Researcher: The target is a winged helix DNA-binding domain-containing protein from Alphaproteobacteria, possibly just one domain of it. The site is mostly helical, with some loops.

Target sequence: MVSDMTEEQPDRIIHQPVRTRIMAALFPLDPGAMLEFRDLKILTGASDGNLGGHITALEKARYIEVIKDFKAKRPRTRLMLSAEGRKAFDAYRTFLRALLDDGG

Starting minibinder, 74 residues: QKFFENHKEDLKIVEEQLPALIKNFLIVQFAQKKGISVSELIRSKKSKEFIEYYKKFKDPESQKKFLKEVLKNQ

The two are predicted to dock like this:
Amino acid sequence: MVSDMTEEQPDRIIHQPVRTRIMAALFPLDPGAMLEFRDLKILTGASDGNLGGHITALEKARYIEVIKDFKAKRPRTRLMLSAEGRKAFDAYRTFLRALLDDGG
Amino acid sequence: QKFFENHKEDLKIVEEQLPALIKNFLIVQFAQKKGISVSELIRSKKSKEFIEYYKKFKDPESQKKFLKEVLKNQ
């Protein structure tokens, strides 16, 4: 083995403060469960524009799905983790565990 | 060793985010325990109960231990 197998870099799409928080909020939810944009804004502490940009990046990577519909005639944006995003975060959390074990 | 040397900057990034990551995991766990949605938790007085629960994880060692457990079996 040329590397210690985990010579891999962390998933750079996920390994950004706001995007990590988005994925970490969605990952523990039951399959199919969603978070609304306004709740995710509270959880991440991001501004609307900043959060929107990070959501777009995760959507382009196919890590999350964005569902836009209406509730009581009001626009609603919800997010859920995709199957691809779940696999990517599984790998990313292995990286996090390795960092935390080596660091302490 | 080699892994640690290659990822010193990444560790610093994660350590700076540790409180926020823990809070997110705890919010979701607490909502699941109470049988409510995360939205309900955020918007209800049950957020006070969460705040008291979260105080148990204020120190860095407790945060690291919790995060290792959550990341191990999820």
């Amino acid at each position: 083995m040329v590397s210690d197998m985990t010579e891999e870099q962390p998933d750079r799409i996920i390994h950004q403060p706001v995007r990590t928080r988005i994925m970490a909020a969605l990952f523990p939810l039951d399959p199919g469960a969603m978070l609304e944009f306004r709740d995710l804004k509270i959880l991440t502490g991001a501004s609307d524009g900043n959060l929107g940009g990070h959501i777009t990046a995760l959507e382009k990577a196919r890590y999350i799905e964005v569902i836009k519909d209406f509730k009581a005639k009001r626009p609603r944006t919800r997010l859920m983790l995709s199957a691809e995003g779940r696999k990517a975060f599984d790998a990313y959390r292995t990286f996090l565990r390795a960092l935390l074990d080596d660091g302490g | 060793q080699k892994f640690f040397e290659n990822h010193k900057e990444d560790l610093k990034i994660v350590e700076e985010q540790l409180p926020a990551l823990i809070k997110n995991f705890l919010i979701v766990q607490f909502a699941q325990k109470k049988g409510i949605s995360v939205s309900e938790l955020i918007r209800s007085k049950k957020s006070k109960e969460f705040i008291e629960y979260y105080k148990k994880f204020k120190d860095p060692e407790s945060q690291k231990k919790f995060l290792k457990e959550v990341l191990k079996n999820q």

How does the binder sit there?

Modeller: Its first helix lies along the target from His15 to Pro28, its second meets the Leu35 to Leu43 stretch, and its fourth rests against the C-terminal helix. Every structure and binding effect here is computed, not measured. Each candidate is compared with the template, the best design so far.

Researcher: What is the impact of the binder mutations Asn24→Ala and Asn73→Lys on binding strength?

Modeller: Predicted strength is about the same, so the template stays. In the first helix, position 24 trades a hydrogen bond to the target's Arg21 backbone for packing against its Ala24 and Ala25, perhaps an even exchange. Position 73 only grazes target Arg93 either way.

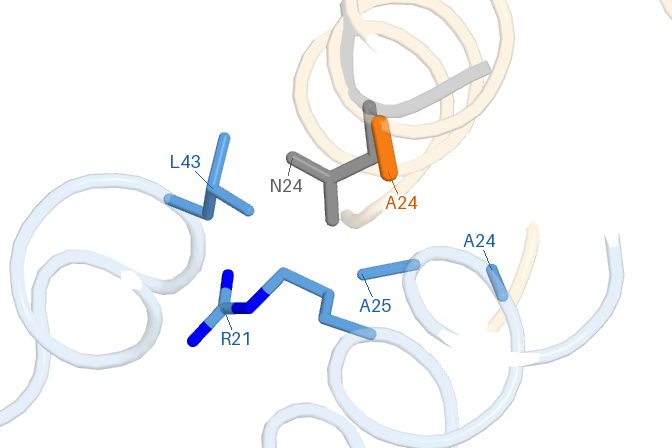
Asn24→Ala near target Arg21, Ala24 and Ala25, with the old side chain gray, the new one orange and target residues blue. Here and below, any dashes link polar atoms that lie close in one sampled model; the description keeps to bonds found in a majority of the models.

Researcher: Assume Phe25→Ile and Val38→Phe are introduced. Is binding predicted to drop?

Modeller: Yes, and both are discarded. Binder Phe25 rests on target Ala24 and Pro28, whereas isoleucine hardly reaches Ala24. In the second helix, position 38 shifts from target Leu35 to Asp39 and Leu43. Either the lost ring or the added bulk could be responsible.

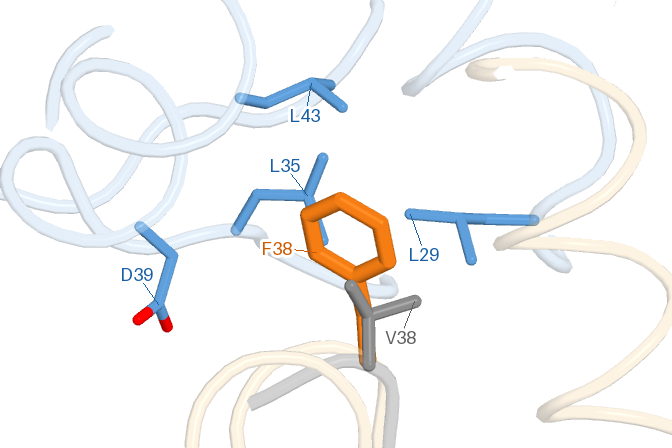
Val38→Phe beside target Leu35, Asp39 and Leu43.

Researcher: Do Asn6→Gln, Asp10→Pro, Val14→Ile and Val38→Glu make the binder stickier?

Modeller: No, far less sticky in the prediction, and none is kept. No reliable bound arrangement emerges. In the template, Asp10 forms a salt bridge with target Arg12 and a hydrogen bond with His15. Proline can do neither and tends to disrupt helices, making it a suspect, though so is a charge replacing the nonpolar Val38.

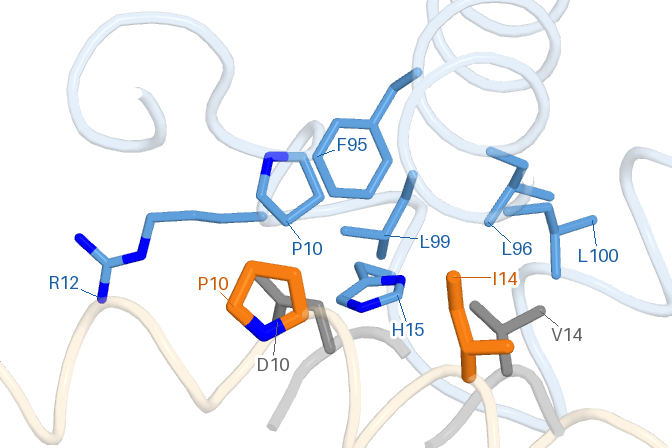
Asp10→Pro and Val14→Ile with target Arg12, His15, Leu96 and Leu99.

Researcher: Does Asn24→Ile strengthen or weaken the complex?

Modeller: It strengthens the modelled complex and enters the template. The hydrogen bond to the target's Arg21 backbone gives way to packing against its Arg21, Ala24, Ala25 and Leu43. This largely nonpolar patch seems to reward a hydrophobic side chain that reaches further than alanine.

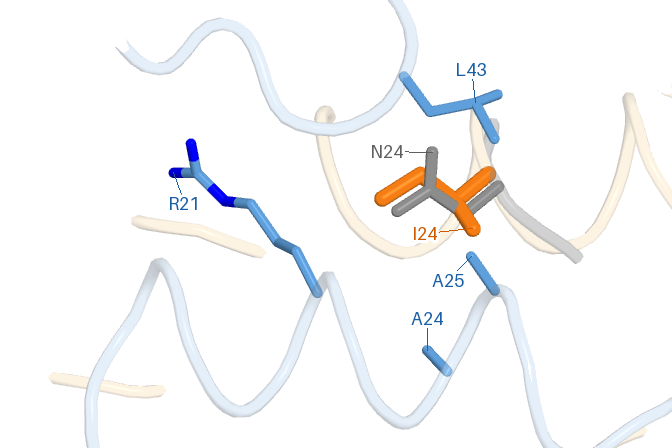
Asn24→Ile among target Arg21, Ala24, Ala25 and Leu43.

Researcher: How do Gln1→Ser and Ile42→Leu affect binding strength?

Modeller: Predicted strength increases, and both are carried forward. Position 1 has no stable contact before or after. Binder Leu42 stays against target Asp39 and Leu43 but loses the target's Ile42. The contacts don't explain the gain, although leucine generally suits a helix better than isoleucine.

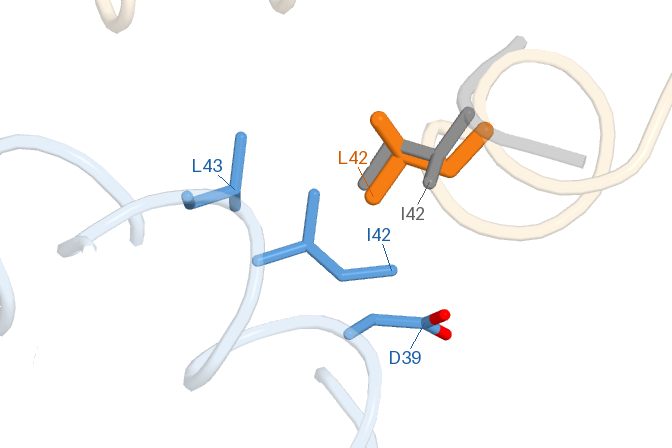
Ile42→Leu facing target Asp39, Ile42 and Leu43.

Researcher: With Phe4→Ser and Lys72→Ala, is binding expected to fall?

Modeller: No, it is expected to stay level, and the template is unchanged. Neither residue at binder position 4 holds a lasting contact, and position 72 just brushes target Arg93 and Arg97 in both forms. There appears to be little to lose.

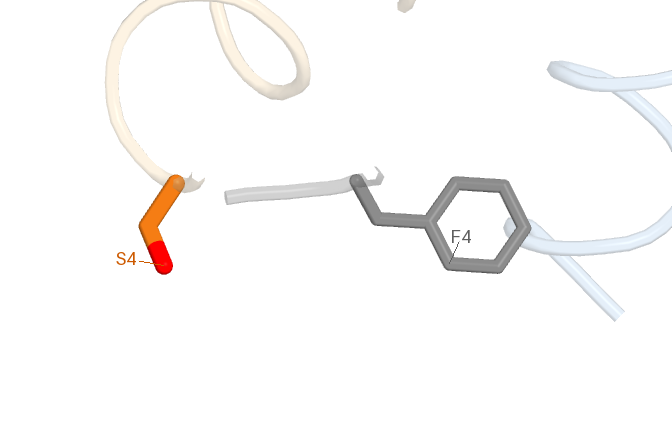
Phe4→Ser, with the old binder overlaid on the new pose and no target residue near enough to draw.

Researcher: Is the binder stickier with Leu11→Met and Arg43→Pro?

Modeller: No, it is predicted to be less sticky, so neither stays. Methionine touches target Leu99 just as leucine does. Binder Arg43, however, forms salt bridges with target Glu36 and Asp39, and proline loses them while possibly distorting the second helix. That makes it the likelier cause.

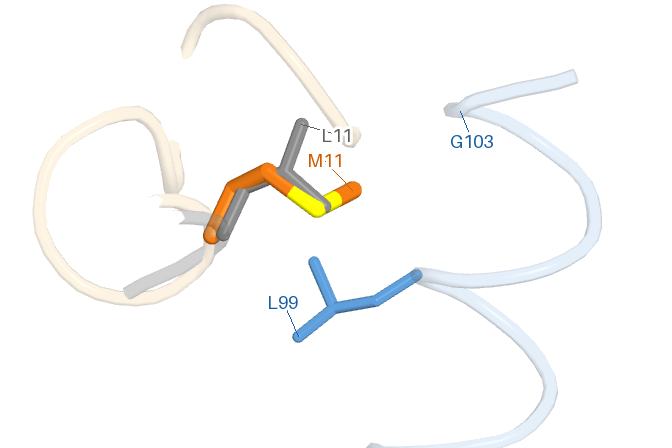
Leu11→Met near target Leu99 and Gly103.

Researcher: Does Leu71→Glu make the complex stronger or weaker?

Modeller: Neither, by prediction, and the template keeps leucine. In the fourth helix, Leu71 lies against target Arg93, Leu96 and Arg97. Glutamate gives that up for a salt bridge with Arg97. Arginine offers both a greasy stem and a charged tip, which may be why either partner serves.

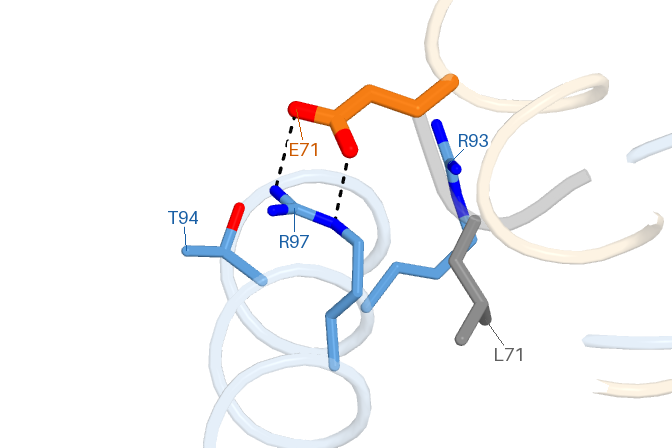
Leu71→Glu near target Arg93 and Arg97, with the old binder overlaid on the new pose.

Researcher: What does Val38→Trp do to binding strength?

Modeller: Predicted strength decreases sharply, and valine stays. Tryptophan retains the contact with target Leu35 and adds Asp39 and Leu43, so touching more does not ensure fitting better. The large ring probably crowds this spot, which would also fit the phenylalanine candidate.

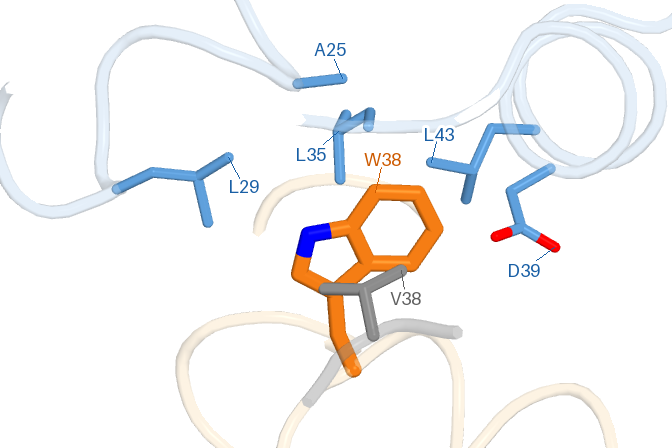
Val38→Trp among target Leu35, Asp39 and Leu43.

Researcher: Suppose Gln17→Glu and Asn73→Gln go in. Does predicted binding drop?

Modeller: No, it stays about level, and the template stands. Binder Glu17 keeps the contact with target Pro17 and adds a salt bridge to Arg21, while Gln73 gains a backbone hydrogen bond to target Arg93. Such polar contacts may barely repay the cost of displacing water.

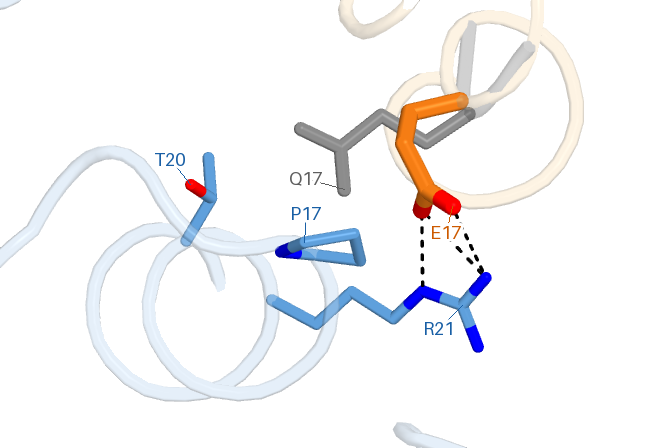
Gln17→Glu beside target Pro17 and Arg21.

Researcher: Do Ile13→Phe, Gln17→Glu, Ile51→Leu and Asn73→Gln together make it stickier?

Modeller: Yes, stickier as modelled, and all four join the template. Binder Ile13 only skims target His15, but phenylalanine spreads over His15, Gln16 and Pro17, where a flat ring plausibly fits well. Glu17 again pairs with target Arg21. Since the mutations at 17 and 73 do little by themselves, Phe13 is the likeliest contributor, though Leu51, with no steady contact from the third helix, cannot be excluded.

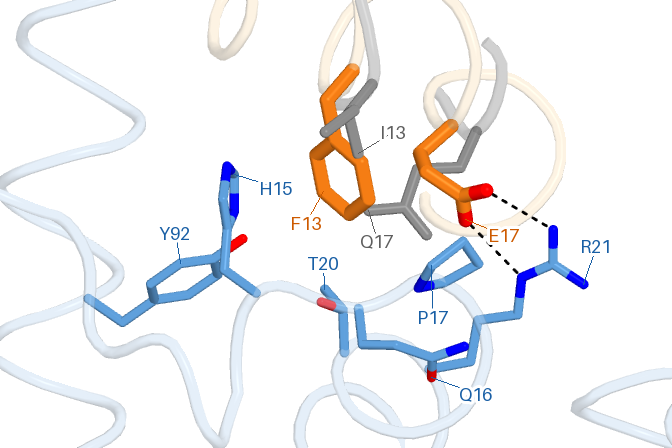
Ile13→Phe and Gln17→Glu with target His15, Gln16, Pro17 and Arg21.

Researcher: Do Val14→Leu and Ser47→Tyr strengthen or weaken the complex?

Modeller: They are predicted to strengthen it, and both are adopted. In the template, Val14 scarcely reaches target Leu96, Leu99 and Leu100, while the longer leucine settles against Leu99 and Leu100. Position 47 makes no stable contact either way. Better hydrophobic packing is a reasonable inference, but the mutations aren't separated.

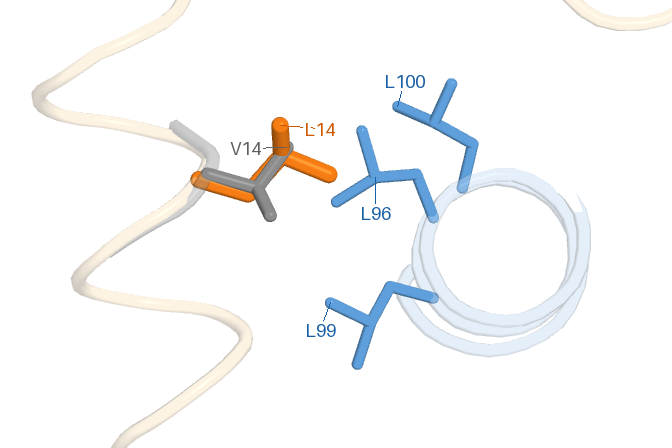
Val14→Leu facing target Leu96, Leu99 and Leu100.

Researcher: What is the effect of Lys72→Ala alone?

Modeller: Computed binding strength is essentially unaffected, so lysine remains. Both side chains sit at the fringe of target Arg93 and Arg97. Removing a positive charge near arginines might seem helpful, but the contact is probably too faint to matter.

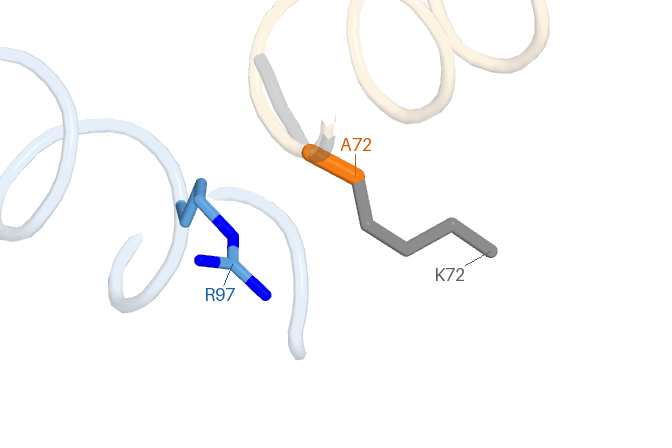
Lys72→Ala near target Arg97.

Researcher: Assume Phe4→Lys, Leu14→Val, Ile27→Ala and Val28→Ala. Is binding predicted to decline?

Modeller: No, it is predicted to hold level, and the template is retained. Binder Lys4 replaces a contact at target Gly103 with a salt bridge to Asp102 and a hydrogen bond to the Asp101 backbone. Meanwhile Val14 loses target Leu99, Ala27 recedes from Leu43, and Ala28 still meets Pro28. The polar gains may offset the thinner packing.

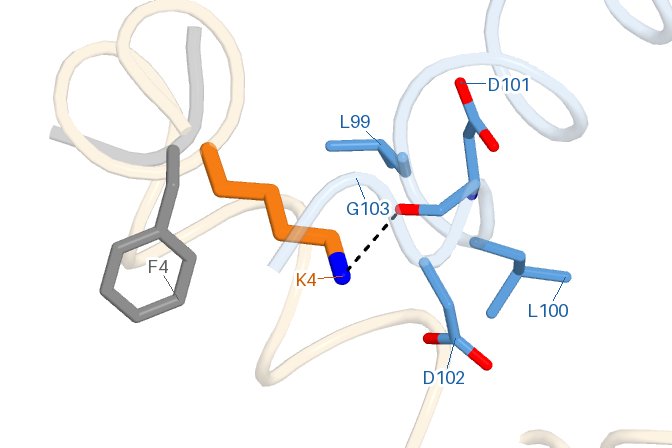
Phe4→Lys near target Asp101, Asp102 and Gly103.

Researcher: Do Ser1→Lys, Ile24→Glu, Phe25→Leu and Ser39→Arg give a stickier binder?

Modeller: No, a much less sticky one by prediction, and all are dropped. Binder Glu24 hydrogen-bonds to the target's Ala25 backbone but puts a charge into the patch that suits isoleucine. Leu25 loses target Pro28, and Lys1 loses the hydrogen bond that Ser1 now makes to Asp102. Arg39 pairs with target Asp39 but approaches the like-charged Arg38. Glu24 is a plausible culprit, though any could contribute.

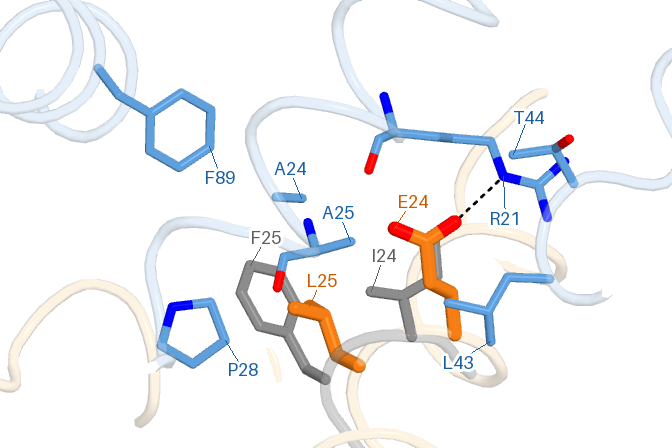
Ile24→Glu and Phe25→Leu with target Arg21, Ala24, Ala25, Pro28 and Leu43.

Researcher: Is the complex stronger or weaker with Asn6→Gln, Leu14→Glu, Lys72→Glu and Gln74→Asn?

Modeller: Weaker in the model, so the template stays. Binder Glu14 gives up the packing on target Leu99 and Leu100, presumably because a carboxylate is poorly suited to those leucines. Gln6 also loses a hydrogen bond to the target's Thr6 backbone, so the blame may be shared. Positions 72 and 74 remain marginal.

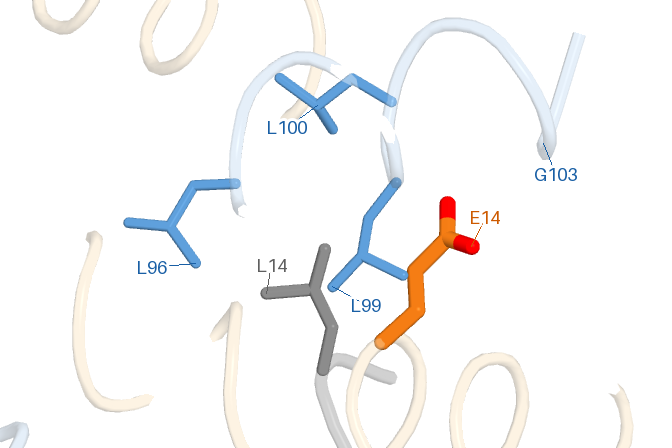
Leu14→Glu near target Leu99, Leu100 and Gly103.

Researcher: Which design is best overall?

Modeller: The template completed by Val14→Leu and Ser47→Tyr. It also carries Gln1→Ser, Ile13→Phe, Gln17→Glu, Asn24→Ile, Ile42→Leu, Ile51→Leu and Asn73→Gln. It is predicted to bind far better than the start, with a confidently modelled interface.

Final sequence: SKFFENHKEDLKFLEEELPALIKIFLIVQFAQKKGISVSELLRSKKYKEFLEYYKKFKDPESQKKFLKEVLKQQ

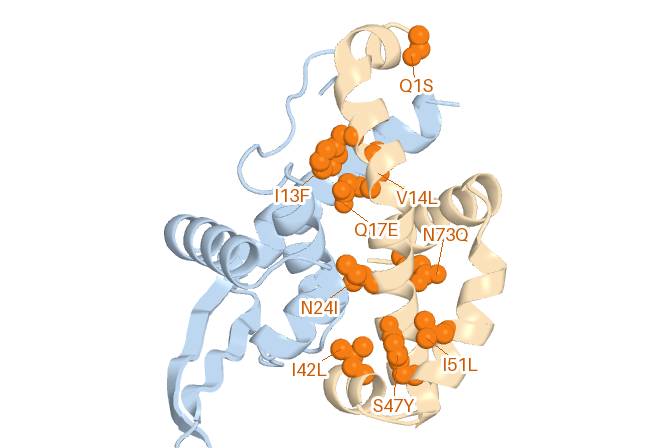
The final complex, with the target pale blue, the binder pale orange and side chains that differ from the start as orange spheres.

Researcher: So what does this target want from a binder?

Modeller: The predictions favor a first helix that presents well-fitted hydrophobic side chains. The clearest case is Ile24, against the target's Ala24, Ala25 and Leu43. With less certainty, because they change alongside other mutations, they favor Phe13 over target His15 to Pro17, Leu14 against target Leu99 and Leu100, and Phe25 on target Pro28.

The favored design also keeps Asp10 by target His15. Its second helix offers a compact Val38 to target Leu35, and Leu42 and Arg43 to target Asp39. In the fourth helix, position 71 accepts leucine or glutamate, and 72 matters little.

The predictions argue against bulky rings at binder position 38 and, more tentatively, against glutamate at 14 or 24 and proline at 10 or 43. An extra salt bridge does not by itself ensure better predicted binding.